Client: The target is an N-acetyltransferase from Paenibacillus.

Target sequence: MIETSRCKLLHVAENDYEDVIQLFVNEQVRQYLGGTIENEIVLKKKFEDILNRSKNGSHFWVIRTIDNHDFIGLVSLDTYHDNTNTEVSYEILPQWWGLGYATEVIGALTDYAFDELRLDMLFAETQTANTRSCKLLERIGMTLIDRLHRFGAEQSVYCLKREDRNNTCI

Starting binder: DDDDLDLEDFFAAILRINDYFLPMLDRIVDLLQSGAITREQARRLMRRLLERAQNGDYSGDFDFDEELRR

The predicted pose of the binder on its target:
């Protein structure tokens, strides 16, 4: 379990279904992800896929508040589409936006990735038009390293190397 | 041909390629469940969606009426 000042990250489990699907049906969350998913069969299959990938080498956590156990969102470390690097991904419900939770959680997750998983670097990819996500990645110290065309739009690719992690002397 | 059965195989194949196409799959499943399309029509749409995903074709809307006319 990973903890921050306000949050705990818990490995996704079967009883998280009703919370996690809130992300998939939400238009604001899905704005840059191809649209909402609302069909019960498809929602169940997507959640089952997350559980299966979490059992097979990927990491998926639900984010909850420490005090009330409120569901905030979902974060993951999974294989990037280059089949070599690890990608960090995050989805957070809109009522929790603008309160610093994403920065706090992803910061803790980068420490976990570098210190516990011993990774050399982390990748993130988001649509270039998703300025909220791009600013978040830059705020946590990731550097834009590439742009490419995927999912019908330009994507910005960000990287954080372990040696460049949050150094007060920069 | 009649390998019509496993919508789960199509779900798994699309999910392994990419989550971006799930909303289109969502719509196909809704149409099948409502009876607006047959199982064979649903399979054709899913095959075309899978082809699009495999070819990296993320452009534009997936036109169900056009795909079913073929």
């Amino acid at each position: 379990m990973i903890e921050t000042s306000r949050c705990k990250l818990l490995h996704v489990a079967e009883n998280d279904y009703e919370d996690v699907i809130q992300l998939f049906v939400n238009e604001q969350v899905r704005q840059y992800l191809g649209g909402t998913i609302e069909n019960e069969i498809v929602l169940k299959k997507k959640f089952e896929d997350i559980l299966n990938r979490s059992k097979n080498g990927s990491h998926f956590w639900v984010i909850r508040t420490i005090d009330n156990h409120d569901f905030i969102g979902l974060v993951s470390l999974d294989t990037y589409h280059d089949n070599t690097n690890t990608e960090v991904s995050y989805e957070i419900l809109p009522q929790w936006w603008g309160l610093g939770y994403a920065t706090e959680v992803i910061g803790a997750l980068t420490d976990y990735a570098f210190d516990e998983l011993r990774l050399d670097m982390l990748f993130a990819e988001t649509q270039t038009a998703n300025t909220r996500s791009c600013k978040l990645l830059e705020r946590i110290g990731m550097t834009l390293i590439d742009r490419l065309h995927r999912f019908g739009a330009e994507q910005s690719v960000y990287c954080l190397k372990r040696e460049d992690r949050n150094n007060t002397c920069i | 041909d009649d390998d019509d059965l496993d919508l789960e195989d199509f779900f798994a194949a699309i999910l392994r390629i990419n989550d971006y196409f799930l909303p289109m799959l969502d719509r196909i499943v809704d149409l099948l469940q409502s009876g607006a399309i047959t199982r064979e029509q649903a399979r054709r749409l899913m095959r075309r969606l899978l082809e699009r995903a495999q070819n990296g074709d993320y452009s534009g809307d997936f036109d169900f009426d056009e795909e079913l006319r073929r």

All structures and outcomes here are computed predictions, untested by experiment.

The first trial is D19->E, in the binder's second helix, where D19 forms salt bridges with the target's R30 and K46. How would you characterise its effect?

Consultant: Neutral: predicted binding is about the same, so the starting design remains the current lead. E19 pairs with the target's K46 and R53 but sits near its like-charged D49, and binder P23 loses contact with target T36 and I37. Gains and losses may cancel.

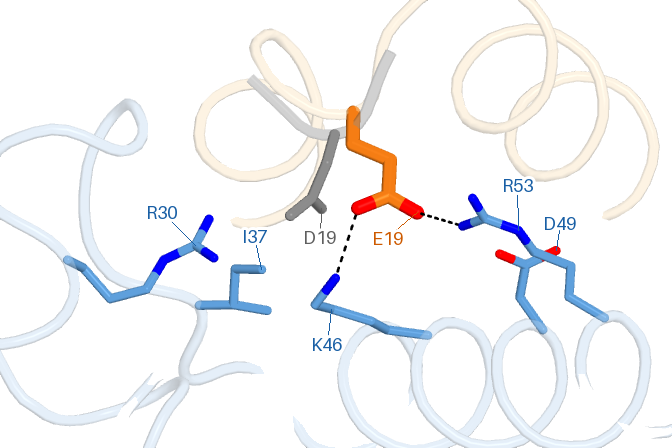
D19->E, with the old side chain gray, the new one orange, and target R30, I37, K46, D49 and R53 blue. The close-ups each come from a single predicted structure, whose polar contacts are dashed; the text goes by what most predictions agree on, which may be fewer bonds.

Client: Binder D26, in the same helix, lies against target I37, E38, N39 and V42, hydrogen-bonding to the backbone of E38 and N39. Does D26->S help or harm?

Consultant: It is predicted to help, and is carried forward. Serine keeps those hydrogen bonds and still touches target I37 and V42. A small, neutral side chain probably fits this loop without bringing negative charge near the target's E38.

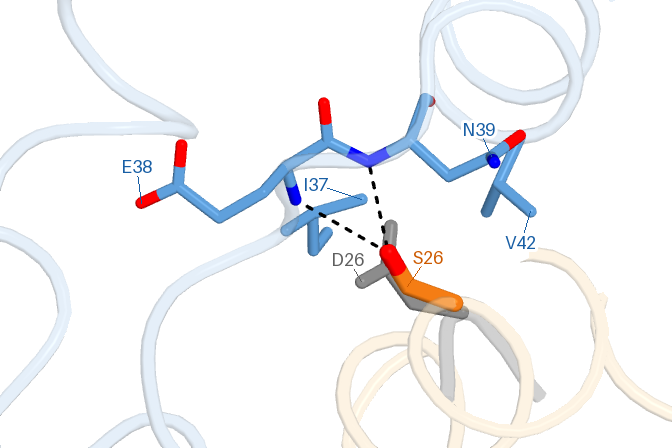
D26->S beside target I37, E38, N39 and V42.

Client: Binder F21 has no steady contact with the target. Would F21->K likely compromise the hold?

Consultant: Yes, the modelled hold weakens, so F21 stays. Lysine finds no steady partner either, and binder Y20 even gains a hydrogen bond to the backbone of target Y32. The contacts don't explain the loss.

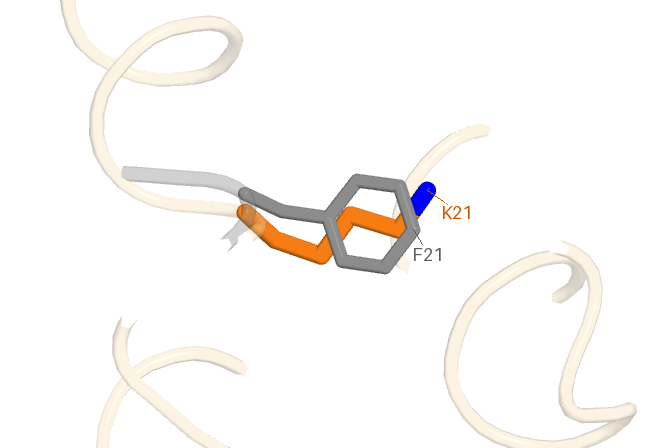
F21->K, with no target residue near enough to draw.

Client: Characterise D19->W, which replaces the aspartate that pairs with target R30 and K46.

Consultant: Favourable: predicted binding improves, and W19 joins the current lead. The ring rests against target K46, D49, I50, R53 and F60 and hydrogen-bonds to D49. The binder's backbone also gains hydrogen bonds, from L15 to target R53 and from Y58 to target G152. Despite its charges, this patch apparently suits a broad aromatic ring better than either acid, perhaps because lysine and arginine offer long carbon stems to lean on.

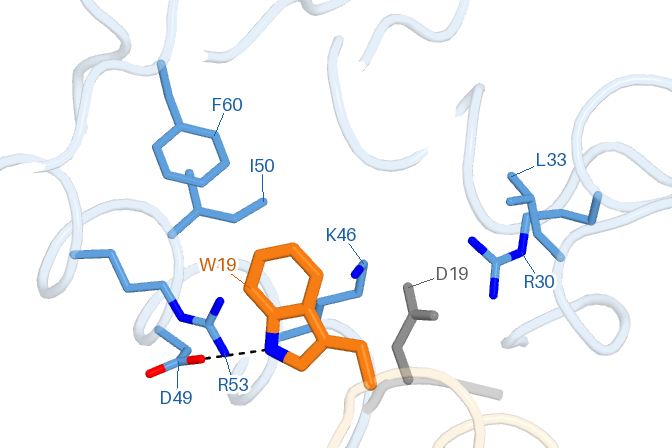
D19->W among target R30, K46, D49, I50, R53 and F60.

Client: Binder N18 touches target F151, while binder L22 touches target I37, V42 and K46. Tell me plainly whether N18->R with L22->E helps or harms.

Consultant: It harms predicted binding greatly, and both are dropped. E22 forms salt bridges with target R30 and K46, but R18 approaches the target's positive R53. The binder shifts, and its W19 and L15 lose their hydrogen bonds to the target. Repulsion or the loss of a hydrophobic side chain could be responsible; this trial cannot separate them.

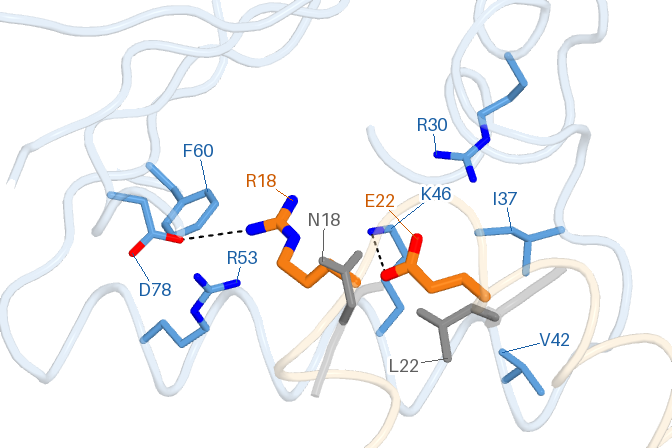
N18->R and L22->E, with target residues including R30, I37, V42, K46 and R53.

Client: In the binder's first helix, E8 makes a salt bridge with target K45. Would E8->D loosen the hold?

Consultant: Yes, it is expected to, so E8 stays. Aspartate still makes the bridge, though its shorter reach may give poorer geometry.

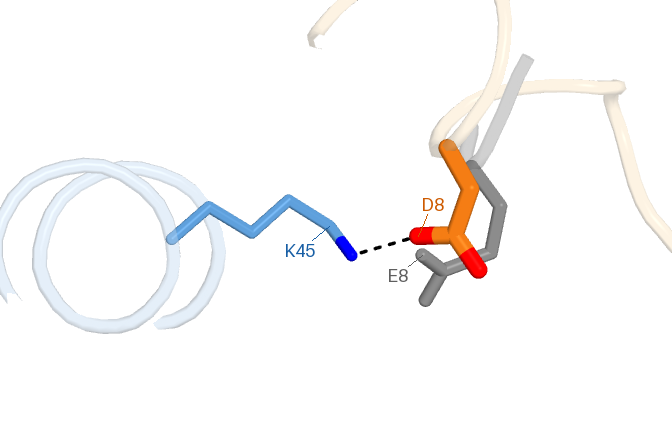
E8->D beside target K45.

Client: What is the effect of N18->L alone, at the binder loop position touching target F151?

Consultant: Strongly unfavourable: predicted binding suffers badly, and N18 is kept. The variant cannot be placed reliably on the target, so its contacts are unknown. Asparagine may support a turn between the helices that leucine adopts less easily.

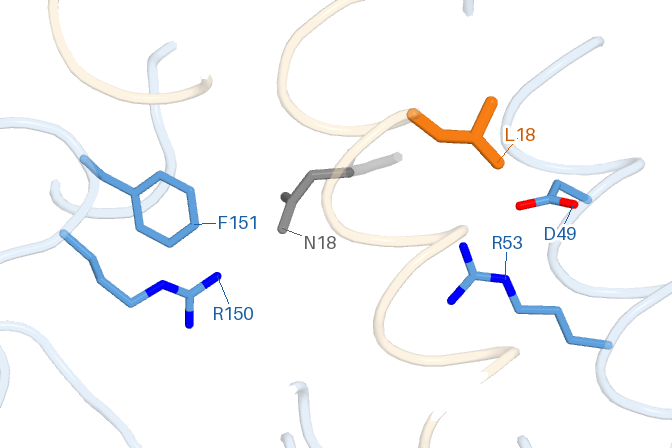
N18->L laid onto the earlier design's pose, with target D49, R53, R150 and F151.

Client: Binder loop residue Y58 touches target R150 and F151 and shares a backbone hydrogen bond with G152. Does Y58->W help or harm?

Consultant: Neither, really, in the predictions, so the current lead stands. W58 loses target R150 but keeps F151 and the bond to G152. That bond needs no particular side chain, which may explain the tolerance.

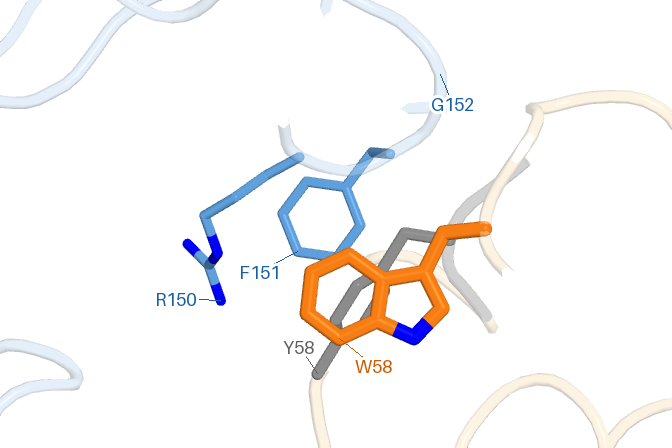
Y58->W beside target R150, F151 and G152.

Client: Binder S26 touches target I37 and V42 and bonds to the backbone of E38 and N39. Would S26->T compromise the hold?

Consultant: Yes, the predicted hold is far weaker, and serine stays. No trustworthy bound arrangement emerges. Threonine keeps the hydroxyl but, unlike serine or aspartate, branches next to the backbone, which might crowd the target loop or strain the binder's helix.

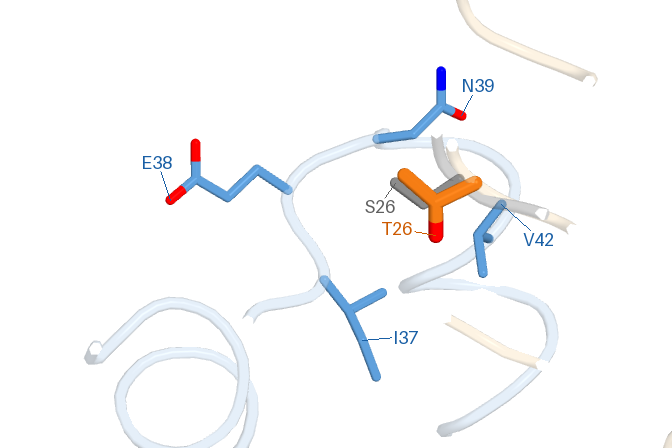
S26->T with target I37, E38, N39 and V42.

Client: Binder Q33 hydrogen-bonds to target N39. How would you describe Q33->N?

Consultant: Unfavourable: computed binding suffers, so Q33 remains. Asparagine only grazes target N39, and binder V29 loses contact with target V42. The amide probably needs glutamine's extra length to reach its partner.

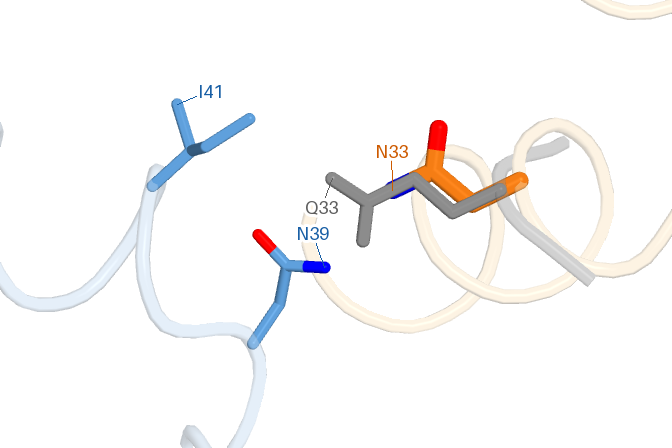
Q33->N near target N39 and I41.

Client: Binder L15 touches target D49, and its backbone bonds to target R53; binder R16 has no steady partner. Do L15->V and R16->E together help or harm?

Consultant: They help, by prediction, and both enter the current lead. V15 keeps leucine's contacts, and E16 makes no lasting ones. Elsewhere, binder L7 now meets target K45, while binder F11 trades target I41 for K46 and D49. The smaller valine might let the first helix settle differently, or glutamate might suit the target's nearby positive charges. Neither mutation can be credited alone.

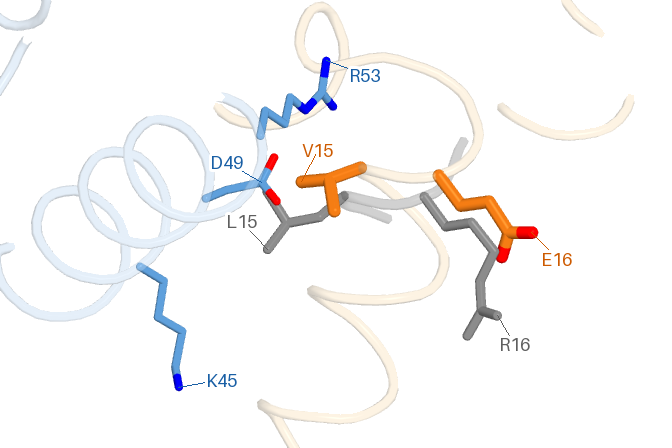
L15->V and R16->E with target K45, D49 and R53.

Client: Would L7->E with S26->D weaken the hold? L7 rests on target K45, and S26 sits against target I37 and V42, bonding to the backbone of E38 and N39.

Consultant: Yes, the expected loss is large, and neither is kept. E7 hardly reaches target K45, while D26 keeps the backbone bonds but leaves target V42. The binder shifts: despite some new contacts, its E8 loses the salt bridge and its F11 loses target K46 and D49. Aspartate already compares poorly with serine here, so it plausibly contributes, but the share of L7->E is unknown.

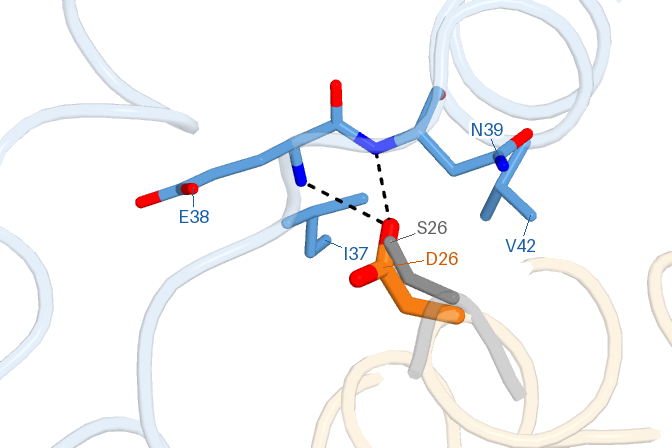
S26->D beside target I37, E38, N39 and V42.

Client: Characterise E8->Y with L22->I. E8 pairs with target K45, and L22 lies against target I37, V42 and K46.

Consultant: Very unfavourable: modelled binding drops sharply, and the current lead is unchanged. Y8 touches target K45 without a salt bridge, and I22 misses target V42. Binder L7 and W19 also lose target K45 and K46, respectively. Either the missing charge or isoleucine's different branching could matter.

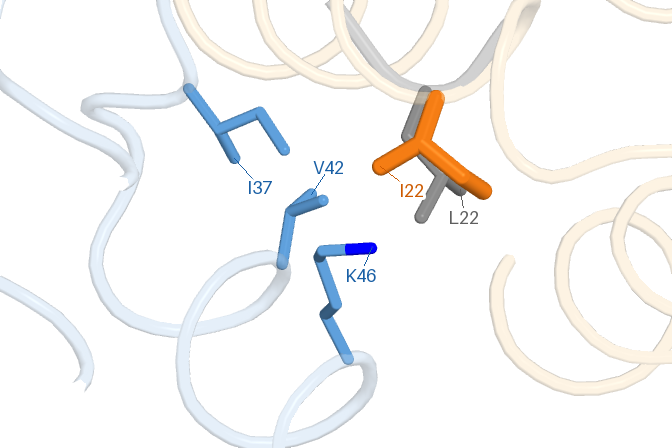
L22->I with target I37, V42 and K46.

Client: Binder P23 nestles against the target loop of G34, G35, T36 and I37. Plainly, does P23->Y help or harm?

Consultant: It is predicted to do great harm, so proline stays. There is no dependable placement from which to read contacts. Tyrosine is probably too bulky for such a close approach to the target's backbone.

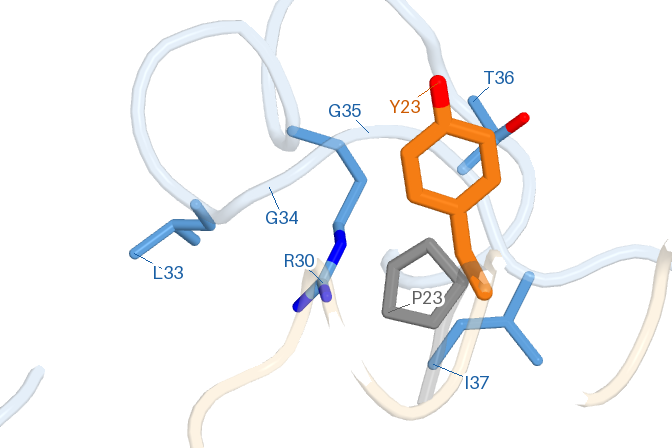
P23->Y laid onto the earlier design's pose, with target R30 and L33 through I37.

Client: The binder's end residues, D1 and R70, make no steady target contact. Would D1->S with R70->K compromise the hold?

Consultant: Unlikely; the computed hold stays about the same, and the current lead is retained. Neither new residue engages the target, presumably because both ends lie outside the interface.

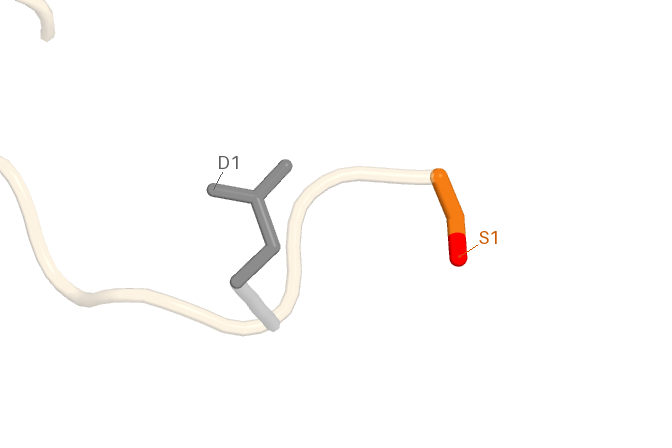
D1->S, with the old binder laid onto the new pose and no target residue near enough to draw.

Client: What is the effect of P23->A with Y58->F? P23 meets target G34 through I37, and Y58 now has just its backbone bond to target G152.

Consultant: Markedly unfavourable: predicted binding is far worse, with no convincing bound structure, and both are discarded. Since position 58 tolerates tryptophan, losing proline is the likelier cause, which would suggest its ring shape matters as well as its size. The paired mutations leave that unproven.

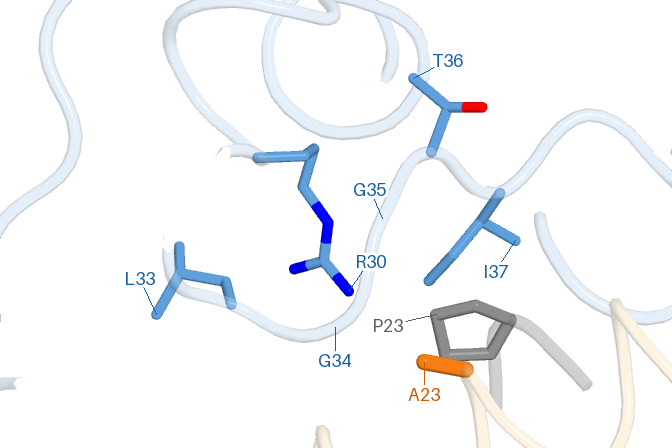
P23->A with target R30 and L33 through I37.

Client: Which design is best overall?

Consultant: The one carrying L15->V, R16->E, D19->W and D26->S. It is predicted to bind far better than the start, with a confidently modelled interface.

Final binder: DDDDLDLEDFFAAIVEINWYFLPMLSRIVDLLQSGAITREQARRLMRRLLERAQNGDYSGDFDFDEELRR

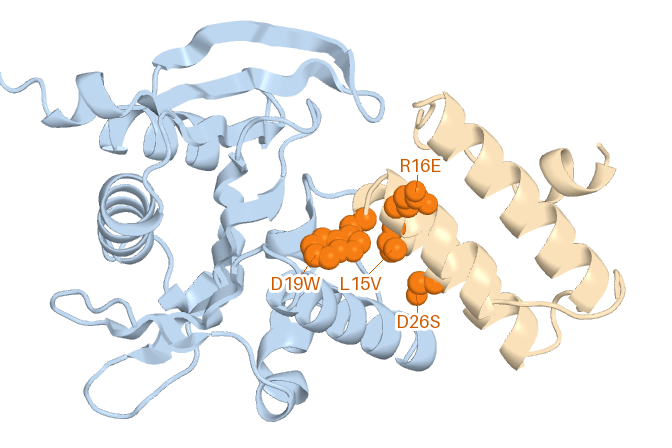
The final complex, with the target pale blue, the binder pale orange and the mutated side chains as orange spheres.

Client: What does this target want from a binder?

Consultant: The predictions favour a second helix with a large aromatic, W19, against target K46, D49, I50, R53 and F60. Along the target's stretch from G34 to V42, they favour the binder's hydrophobic L22, compact P23 and small, hydrogen-bonding S26, with Q33 long enough to join binder V29 and D30 at target N39.

In the first helix, they favour the long acidic E8 and hydrophobic L7 and F11 around target K45, plus binder V15 and E16 as a pair. Binder N18, Y20 and F21 gather at target F151, while binder Y58 bonds to target G152 through its backbone.

They argue against leucine at binder position 18, lysine at 21, bulk at 23, aspartate or threonine at 26, and shorter side chains at 8 or 33. The evidence against replacing binder L7 or L22 comes only from paired mutations. On this surface, even one carbon added or removed can cost predicted binding.